# Mutating a minibinder against a Rhodobacterales calcium-binding protein

The target was a calcium-binding protein from Rhodobacterales, or possibly one domain of it.

Target sequence: MTITITTGNDSVTDFLAYLDTFDAAFTPAGRGTFSDGLQGDYAGAESDITDTANPASQAYILRGEIVYSMTTHTLSGPVSGVDLGYGATLSNGVLALDQSDYSVSFDPEISNEDDAHDMIYGFFGMSDDGSDRSDFLAGYVKTDSIDFAGANGDDSFKGYRFDDTLIGKRGDDMLKGGAGDDVLKGGRNSDTLKGNKGDDTLDGGNGHDTLIGGKGADTLIGGKGKDVLTGGKGRDTFVFEDNIGKDKITDFTSGRDSLDFSNFDGEATSFDEFLSAAVERGKKVVYDFGDDGDNLIVLLDTSLDDLSANDFIF

Starting binder: MKKVKVKVYNFNQKTDELKVVAIIEQELTDEELKEIEESNKKYFKLLEEYIKTRKGLDKLPPPLFLMEVL

Predicted complex (target, then binder):
Amino acid sequence: MTITITTGNDSVTDFLAYLDTFDAAFTPAGRGTFSDGLQGDYAGAESDITDTANPASQAYILRGEIVYSMTTHTLSGPVSGVDLGYGATLSNGVLALDQSDYSVSFDPEISNEDDAHDMIYGFFGMSDDGSDRSDFLAGYVKTDSIDFAGANGDDSFKGYRFDDTLIGKRGDDMLKGGAGDDVLKGGRNSDTLKGNKGDDTLDGGNGHDTLIGGKGADTLIGGKGKDVLTGGKGRDTFVFEDNIGKDKITDFTSGRDSLDFSNFDGEATSFDEFLSAAVERGKKVVYDFGDDGDNLIVLLDTSLDDLSANDFIF
Amino acid sequence: MKKVKVKVYNFNQKTDELKVVAIIEQELTDEELKEIEESNKKYFKLLEEYIKTRKGLDKLPPPLFLMEVL
Repeated sequence: MTITITTGNDSVTDFLAYLDTFDAAFTPAGRGTFSDGLQGDYAGAESDITDTANPASQAYILRGEIVYSMTTHTLSGPVSGVDLGYGATLSNGVLALDQSDYSVSFDPEISNEDDAHDMIYGFFGMSDDGSDRSDFLAGYVKTDSIDFAGANGDDSFKGYRFDDTLIGKRGDDMLKGGAGDDVLKGGRNSDTLKGNKGDDTLDGGNGHDTLIGGKGADTLIGGKGKDVLTGGKGRDTFVFEDNIGKDKITDFTSGRDSLDFSNFDGEATSFDEFLSAAVERGKKVVYDFGDDGDNLIVLLDTSLDDLSANDFIF
Repeated sequence: MKKVKVKVYNFNQKTDELKVVAIIEQELTDEELKEIEESNKKYFKLLEEYIKTRKGLDKLPPPLFLMEVL
């Protein structure tokens, strides 16, 4: 099972925080609208849904093959997704949001009758236990791995207990892996990536990124630009590729952590060559690729005597 | 089985307006048609009571809760 979460182009808060705000603010006008008679996608909104968007009207769309039974007066799924935002429209049998803040997709779709019921009736506002409208969704996303993709805005997303994939794309993004072995990609602009627990892979991309591995054996790739890399606890690997820029490693520990140059086309081809070119400046080691000052590796709180050949991968 | 047209209403609880949102064709058994007509009568009464008292909204069916067999 894969749960995919994407954002719209505007900056949005973290998904669970967004859901709390939605639950507190959303006041539907009516009982809801199907995309096709008594079946299809299903939407609730703060104003009537027409072919013209009302940008002040908050809305949800439950996507799937949701059906209203004329004899039992019940809704049933399956539910394939949930869209949250503003300005719902119905045109030519299609429900859409003019402003989509979040879109959640389930693969496979939610076809278990109890789960589909709880999702639908939660958003409808008729949960039996007094749960808030989005509480089932908030719990459900924690039951499997998340594929998150931001858009062009500054996004914030925190993964949960499984192996997640979080991609910020453009914007200054804040991504947290949570528990599990996560893959975090900042993309463009200045991103902050936190692996937290587990063996995580953090790729800053382009820009001035901050990467914090956390606990576990993490892999940190600063990418282009001036990046700040903190491995944290465990055996961490700092990977250097072409166009390093100016990277700063804050907590390199000899005998535990590794510097990986195996995909680097620069002049560092052995430990001896690294040592001959590196310079100790105060309490840090500086390695200047090509002696141009534009491509640096800085190991903070490290002396050359601290390093050993076993710390390096070529 | 009879082919019938069903007019489906949505109730706007902010304005107390009842709007037709669909007219659909259905094939229904005599038993299903009777049950729908009985539930429609019940739910229109419950809606009238809700408008007067603001109580009992939870007793109305989910969205598109009001139908009329044409």

All structures and binding outcomes described here were predicted by computer, and none was measured.

## 1. Positions 13, 29 and 66

The first mutant carried asparagine in place of the binder's Gln13, serine in place of Thr29 and methionine in place of Leu66. It was predicted to bind more tightly than the starting design and became the current lead.

Only position 13, in a loop, had steady contact with the target. Glutamine had lain against the target's Ala29, with a hydrogen bond between their backbones. Asparagine kept the packing but bonded to the backbone of Gly30 instead. Elsewhere, the binder's Pro63 settled against the target's Leu38, and Pro61 traded His73 for Tyr68. With three mutations made together, no single one could take the credit.

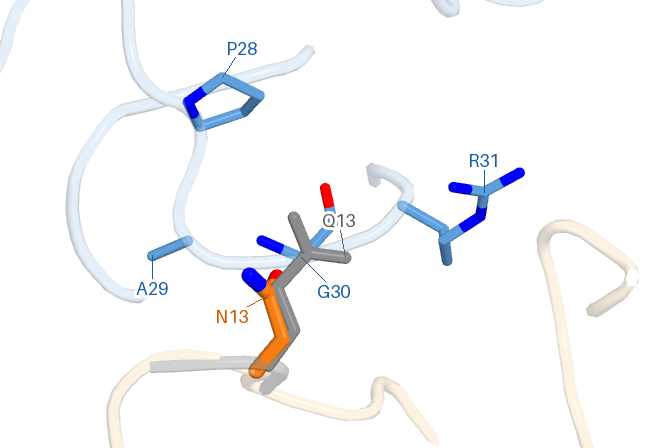
Asparagine (orange) in place of the binder's Gln13 (gray), with the target's Pro28, Ala29, Gly30 and Arg31 in blue. Here and below, any dashes link polar atoms that lie close in one sampled model; the discussion ignores those that don't recur across predictions.

## 2. Position 10

Glutamate in place of the binder's Asn10 was predicted to reduce binding sharply, and the current lead was kept.

This first-strand asparagine had only brushed the target's Arg31, Gly32 and Asp48. A longer, negative side chain might have crowded that loop or been repelled by Asp48, but the mutant could not be placed reliably on the target, so both ideas remained guesses.

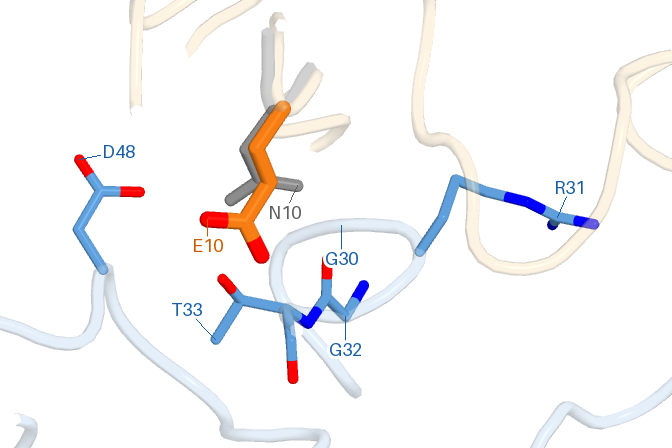
Glutamate in place of Asn10, overlaid on the earlier design's pose near the target's Arg31, Gly32 and Asp48.

## 3. Position 62

Alanine in place of the binder's Pro62 brought no real change in computed affinity and was not carried forward.

Both residues rested against the target's Leu75 and Phe124. A small nonpolar side chain apparently sufficed at this point in the loop, with no special need for the proline ring.

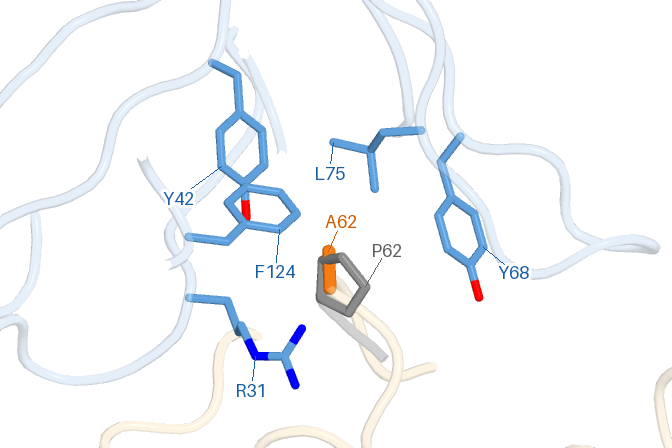
Alanine in place of Pro62, with the target's Tyr68, Leu75 and Phe124.

## 4. Positions 13, 21 and 43

This mutant put methionine in place of the binder's Asn13, leucine in place of Val21 and glycine in place of Tyr43. The combination seemed to hurt predicted binding badly and was dropped.

Methionine packed against the target's Ala29 and Gly30 and made a backbone bond to Ala29, but lacked asparagine's bond to Gly30. Position 21, in the second strand, grazed Thr33 either way. Glycine removed the ring that had leaned on the target's His73 and may also have weakened the first helix. The binder shifted, and its prolines at 61 to 63 each lost some packing. Glycine was a plausible culprit, though it was not tested alone.

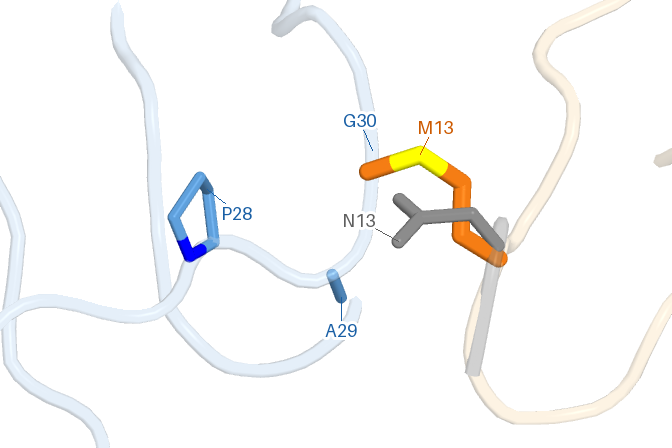
Methionine in place of Asn13, beside the target's Pro28, Ala29 and Gly30.

## 5. Position 65

Threonine in place of the binder's Phe65 helped modelled binding, and this mutant became the current lead.

From the third strand, phenylalanine had reached the target's Tyr68, Met70 and His73, whereas threonine kept only Met70. The contacts therefore did not explain the gain. The ring may have been too bulky for the site, or the beta-branched threonine may have suited the strand better.

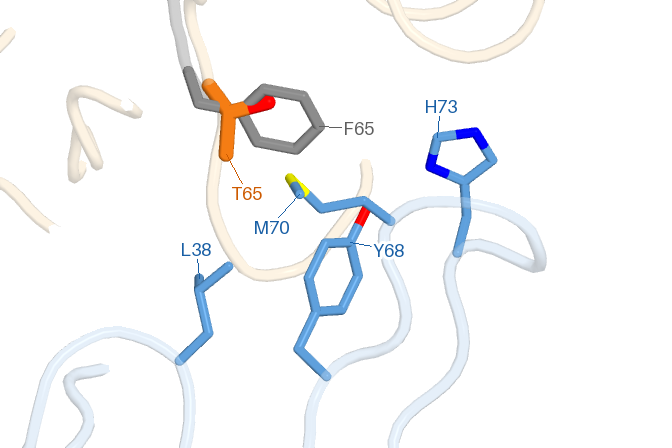
Threonine in place of Phe65, among the target's Leu38, Tyr68, Met70 and His73.

## 6. Position 39

With tryptophan in place of the binder's Ser39, predicted binding was far worse, and the current lead stood.

Serine, on the first helix, had both packed against and hydrogen-bonded to the target's His73. Tryptophan kept only the packing. Contacts also rearranged further away: the binder's Ile36 left Thr71, and Asn12 left Ala29 and Asp48. That spread suggested the large indole did not fit comfortably between the helix and the target.

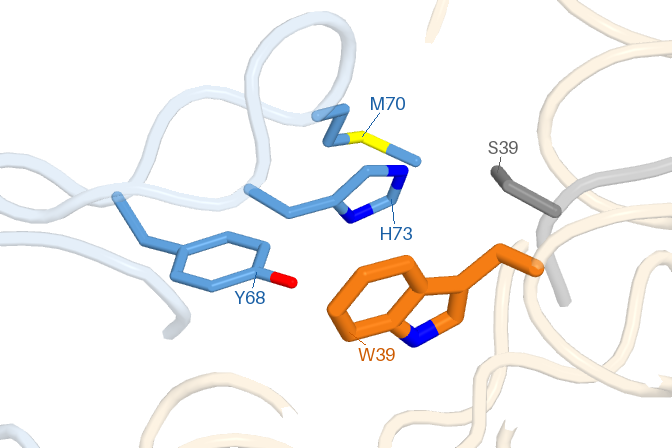
Tryptophan in place of Ser39, near the target's Tyr68, Met70 and His73.

## 7. Position 63

Methionine in place of the binder's Pro63 gave a mutant expected to bind more tightly, and it took over as the current lead.

Proline had touched the target's Leu38 and Tyr68. Methionine kept both, reached Phe34 as well, and made a backbone hydrogen bond to Tyr68. The binder's Pro61 also regained a backbone bond to Arg31. The flexible side chain probably filled this hydrophobic patch better, and replacing proline freed a backbone NH to act as a donor.

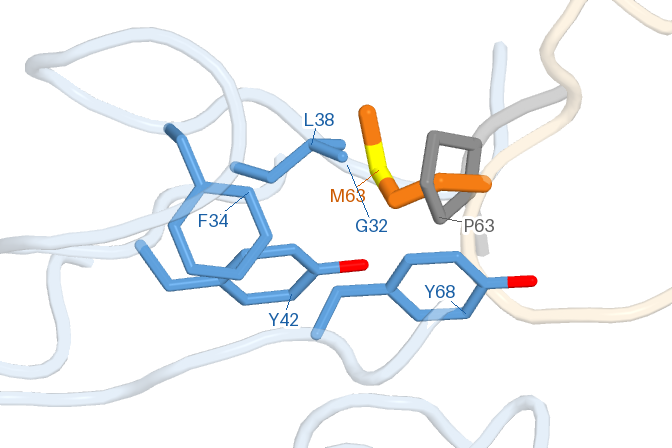
Methionine in place of Pro63, with the target's Phe34, Leu38, Tyr42 and Tyr68.

## 8. Positions 13, 58 and 63

Glutamate in place of the binder's Asn13, lysine in place of Asp58 and phenylalanine in place of Met63 were together predicted to reduce binding greatly. None was retained.

Glutamate formed a salt bridge with the target's Arg31 but gave up the hydrogen bonds to Ala29 and Gly30. Lysine exchanged packing on Met126 for a bond to the backbone of Ser127. Phenylalanine held on to Phe34 and Tyr68 and added Gly32 and Tyr42, but lost Leu38. The binder also lost its bonds from Asn12 to Asp48 and from Leu60 to Arg31. The new contacts evidently did not compensate, though the blame could not be divided.

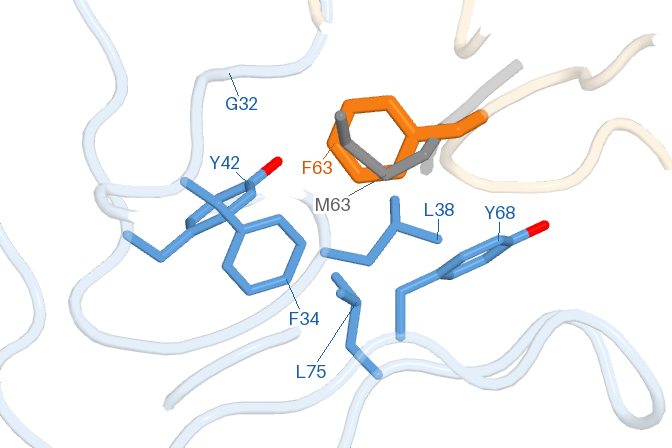
Phenylalanine in place of Met63, among the target's Gly32, Phe34, Leu38, Tyr42 and Tyr68.

## 9. Position 61

Alanine in place of the binder's Pro61 caused a large loss in computed affinity and was set aside.

Proline's backbone had bonded to the target's Arg31, whereas alanine only skimmed Arg31, Tyr68 and His73. The distant bond from the binder's Asn12 to Asp48 went too. Since alanine has the same backbone carbonyl, the ring probably mattered by holding the loop in shape, a need not seen at position 62.

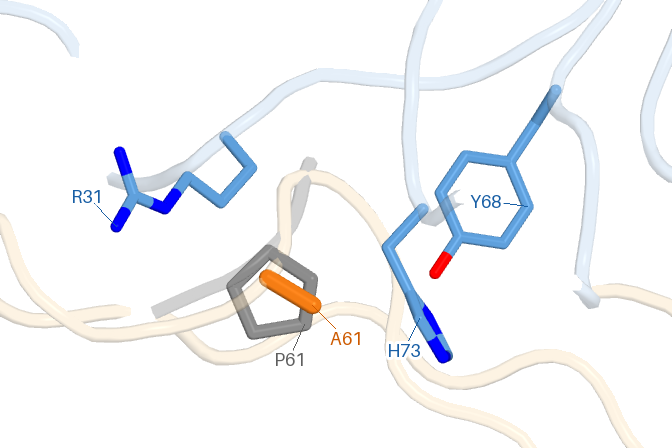
Alanine in place of Pro61, near the target's Arg31, Tyr68 and His73.

## 10. Positions 36, 58 and 62

Here tyrosine stood in place of the binder's Ile36, alanine in place of Asp58 and glutamate in place of Pro62. The set appeared to hurt modelled binding severely, leaving the current lead unchanged.

Tyrosine kept the target's Met70 but lost Thr71, and alanine largely withdrew from Met126. Glutamate gave up Tyr68 and gained a salt bridge to Arg31, while still lying against Leu75 and Phe124. Placing a charge on that nonpolar surface may have been costly, but either of the other mutations could have contributed.

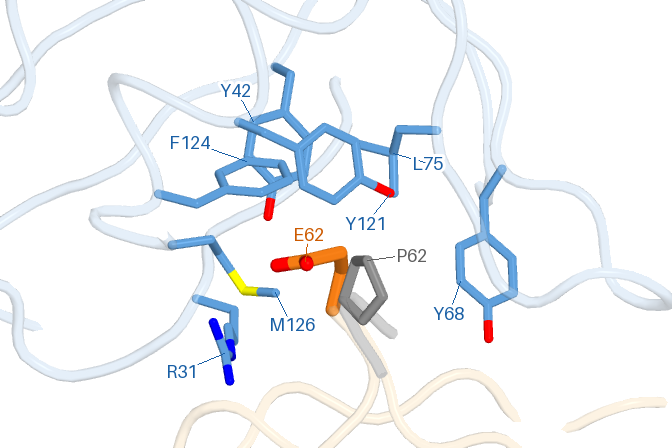
Glutamate in place of Pro62, with the target's Arg31, Tyr68, Leu75 and Phe124.

## 11. Position 36

Aspartate in place of the binder's Ile36 hurt predicted binding and was not kept.

Isoleucine had extended from the first helix to cover the target's Met70 and Thr71, while aspartate made only glancing contact with Met70. A short, charged side chain was presumably a poor substitute for that hydrophobic packing.

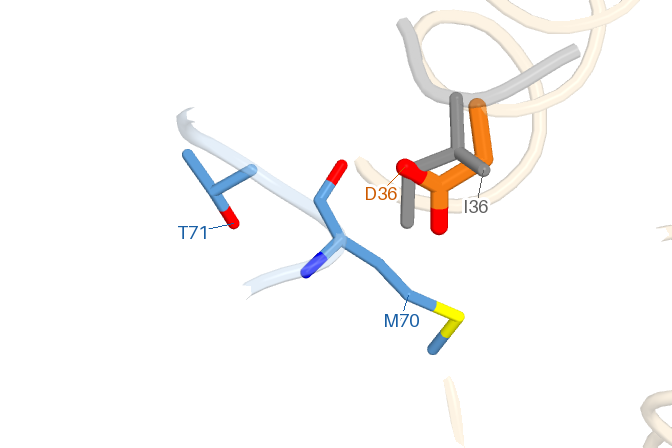
Aspartate in place of Ile36, opposite the target's Met70 and Thr71.

## 12. Position 39

With glutamine in place of the binder's Ser39, computed binding was essentially unaffected, so serine stayed.

Glutamine packed against the target's His73 without serine's hydrogen bond. Since that loss was tolerated, the earlier result with tryptophan more likely reflected rigid bulk than the missing bond.

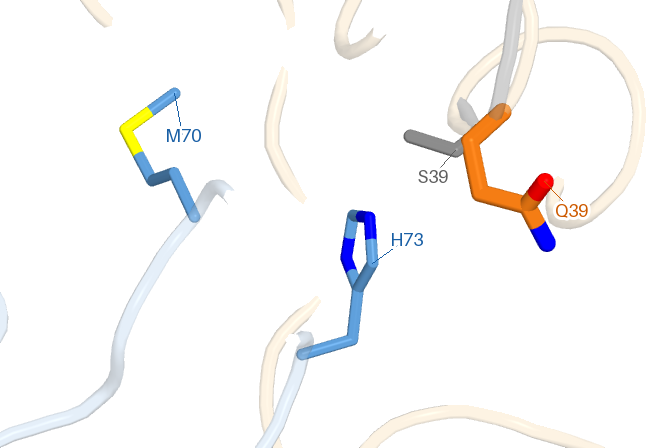
Glutamine in place of Ser39, beside the target's Met70 and His73.

## 13. Position 43

Phenylalanine in place of the binder's Tyr43 was predicted to be on par with the current lead and was not adopted.

Either ring lay against the target's His73, so the hydroxyl seemed dispensable. This fitted the idea that the glycine mutant had suffered from losing the ring, without proving it.

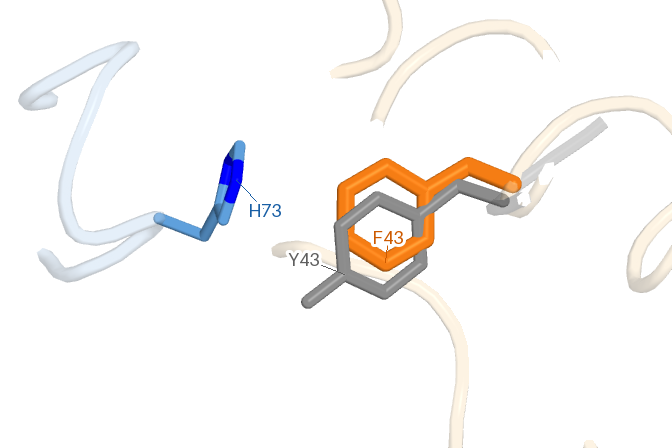
Phenylalanine in place of Tyr43, against the target's His73.

## 14. Position 12

Aspartate in place of the binder's Asn12 was predicted to reduce binding, and asparagine was retained.

Both residues, at the end of the first strand, packed against the target's Ala29. Asparagine, however, had hydrogen-bonded to Asp48, and aspartate set a negative charge beside it. The binder's neighbouring Asn13 also lost its backbone bond to Ala29. As the two side chains are nearly the same shape, swapping a donor for a repelling charge was the likely cause.

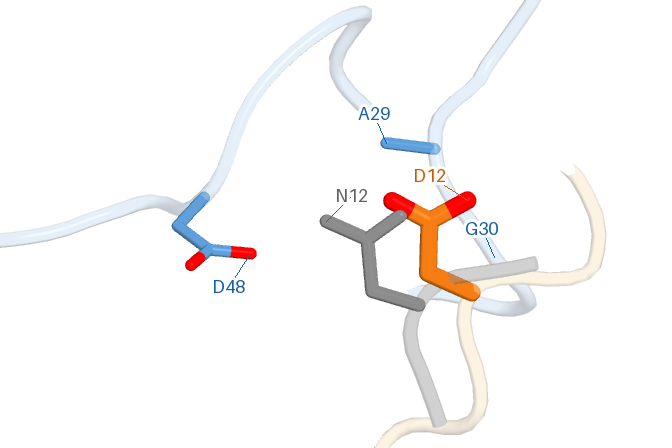
Aspartate in place of Asn12, near the target's Ala29, Gly30 and Asp48.

## 15. Positions 8, 43 and 57

Isoleucine in place of the binder's Val8, phenylalanine in place of Tyr43 and glutamine in place of Leu57 produced no appreciable change in modelled affinity. The current lead remained.

Isoleucine, in the first strand, added the target's Gly37 to valine's contact with Leu38. Phenylalanine again rested on His73, and position 57 stayed at the fringe of Arg31. Meanwhile the binder's Asn12 lost its packing on Ala29, and Asn13 its bond to Gly30. The mutations may each have been harmless, or small effects may have cancelled.

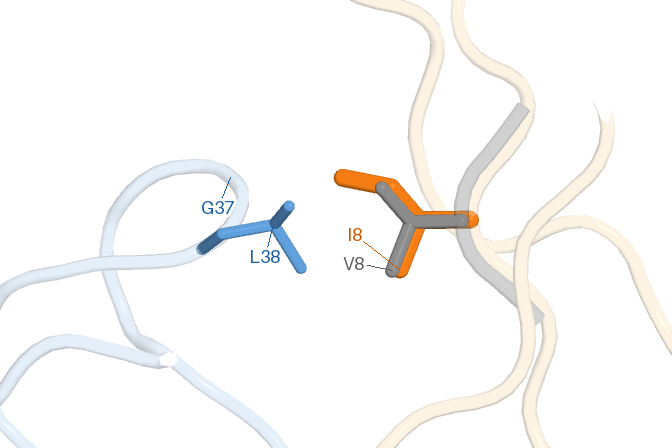
Isoleucine in place of Val8, beside the target's Gly37 and Leu38.

## 16. Position 11

Arginine in place of the binder's Phe11 seemed to hurt predicted binding and was not carried forward.

Neither side chain had more than slight contact with the target's Ala29, Gly30 and Arg31, so direct contacts offered little explanation. Next door, however, the binder's Asn12 lost Ala29 and Asp48, and Asn13 traded its bond to Gly30 for one to Pro28. Phenylalanine may have been supporting the end of the first strand and so positioning its neighbours.

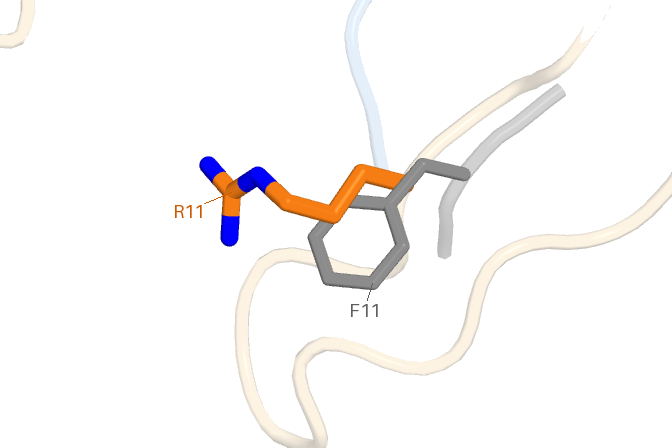
Arginine in place of Phe11, with no target residue close enough to be drawn.

## The best design and what the target wanted

The best design was mutant 7, which carried Asn13, Ser29, Met63, Thr65 and Met66. It was predicted to bind far better than the starting design, with a confidently modelled interface.

Final binder: MKKVKVKVYNFNNKTDELKVVAIIEQELSDEELKEIEESNKKYFKLLEEYIKTRKGLDKLPPMLTMMEVL

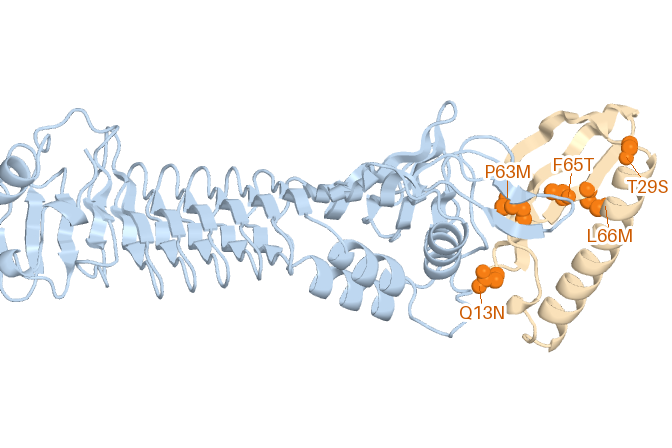
The final complex, with the target in pale blue, the binder in pale orange and the side chains that differ from the start as orange spheres.

The predictions favored a binder that covered the target's hydrophobic surface with moderately sized side chains. Methionine at binder position 63 suited the patch formed by Phe34, Leu38 and Tyr68, and threonine was preferred to phenylalanine at 65, beside Leu38 and Met70. Proline at 61 supported the backbone bond to Arg31, while either proline or alanine served at 62, against Leu75 and Phe124.

Along the binder's first helix, the predictions favored hydrophobic isoleucine at 36 over the target's Met70 and Thr71. Facing His73, they accepted serine or glutamine at 39 and either tyrosine or phenylalanine at 43. Around the target's Ala29, Gly30 and Asp48, they favored neutral amides at binder positions 10 and 12, with phenylalanine kept at 11. Asn13 also bonded to this loop, though its contribution was never isolated.

The mutations to avoid, by these predictions, were acids at binder positions 10, 12 and 36, arginine at 11, tryptophan at 39 and alanine at 61. Both mutants that gained a salt bridge to the target's Arg31 fared far worse, albeit with other mutations present, so an attractive new contact was no assurance of tighter predicted binding.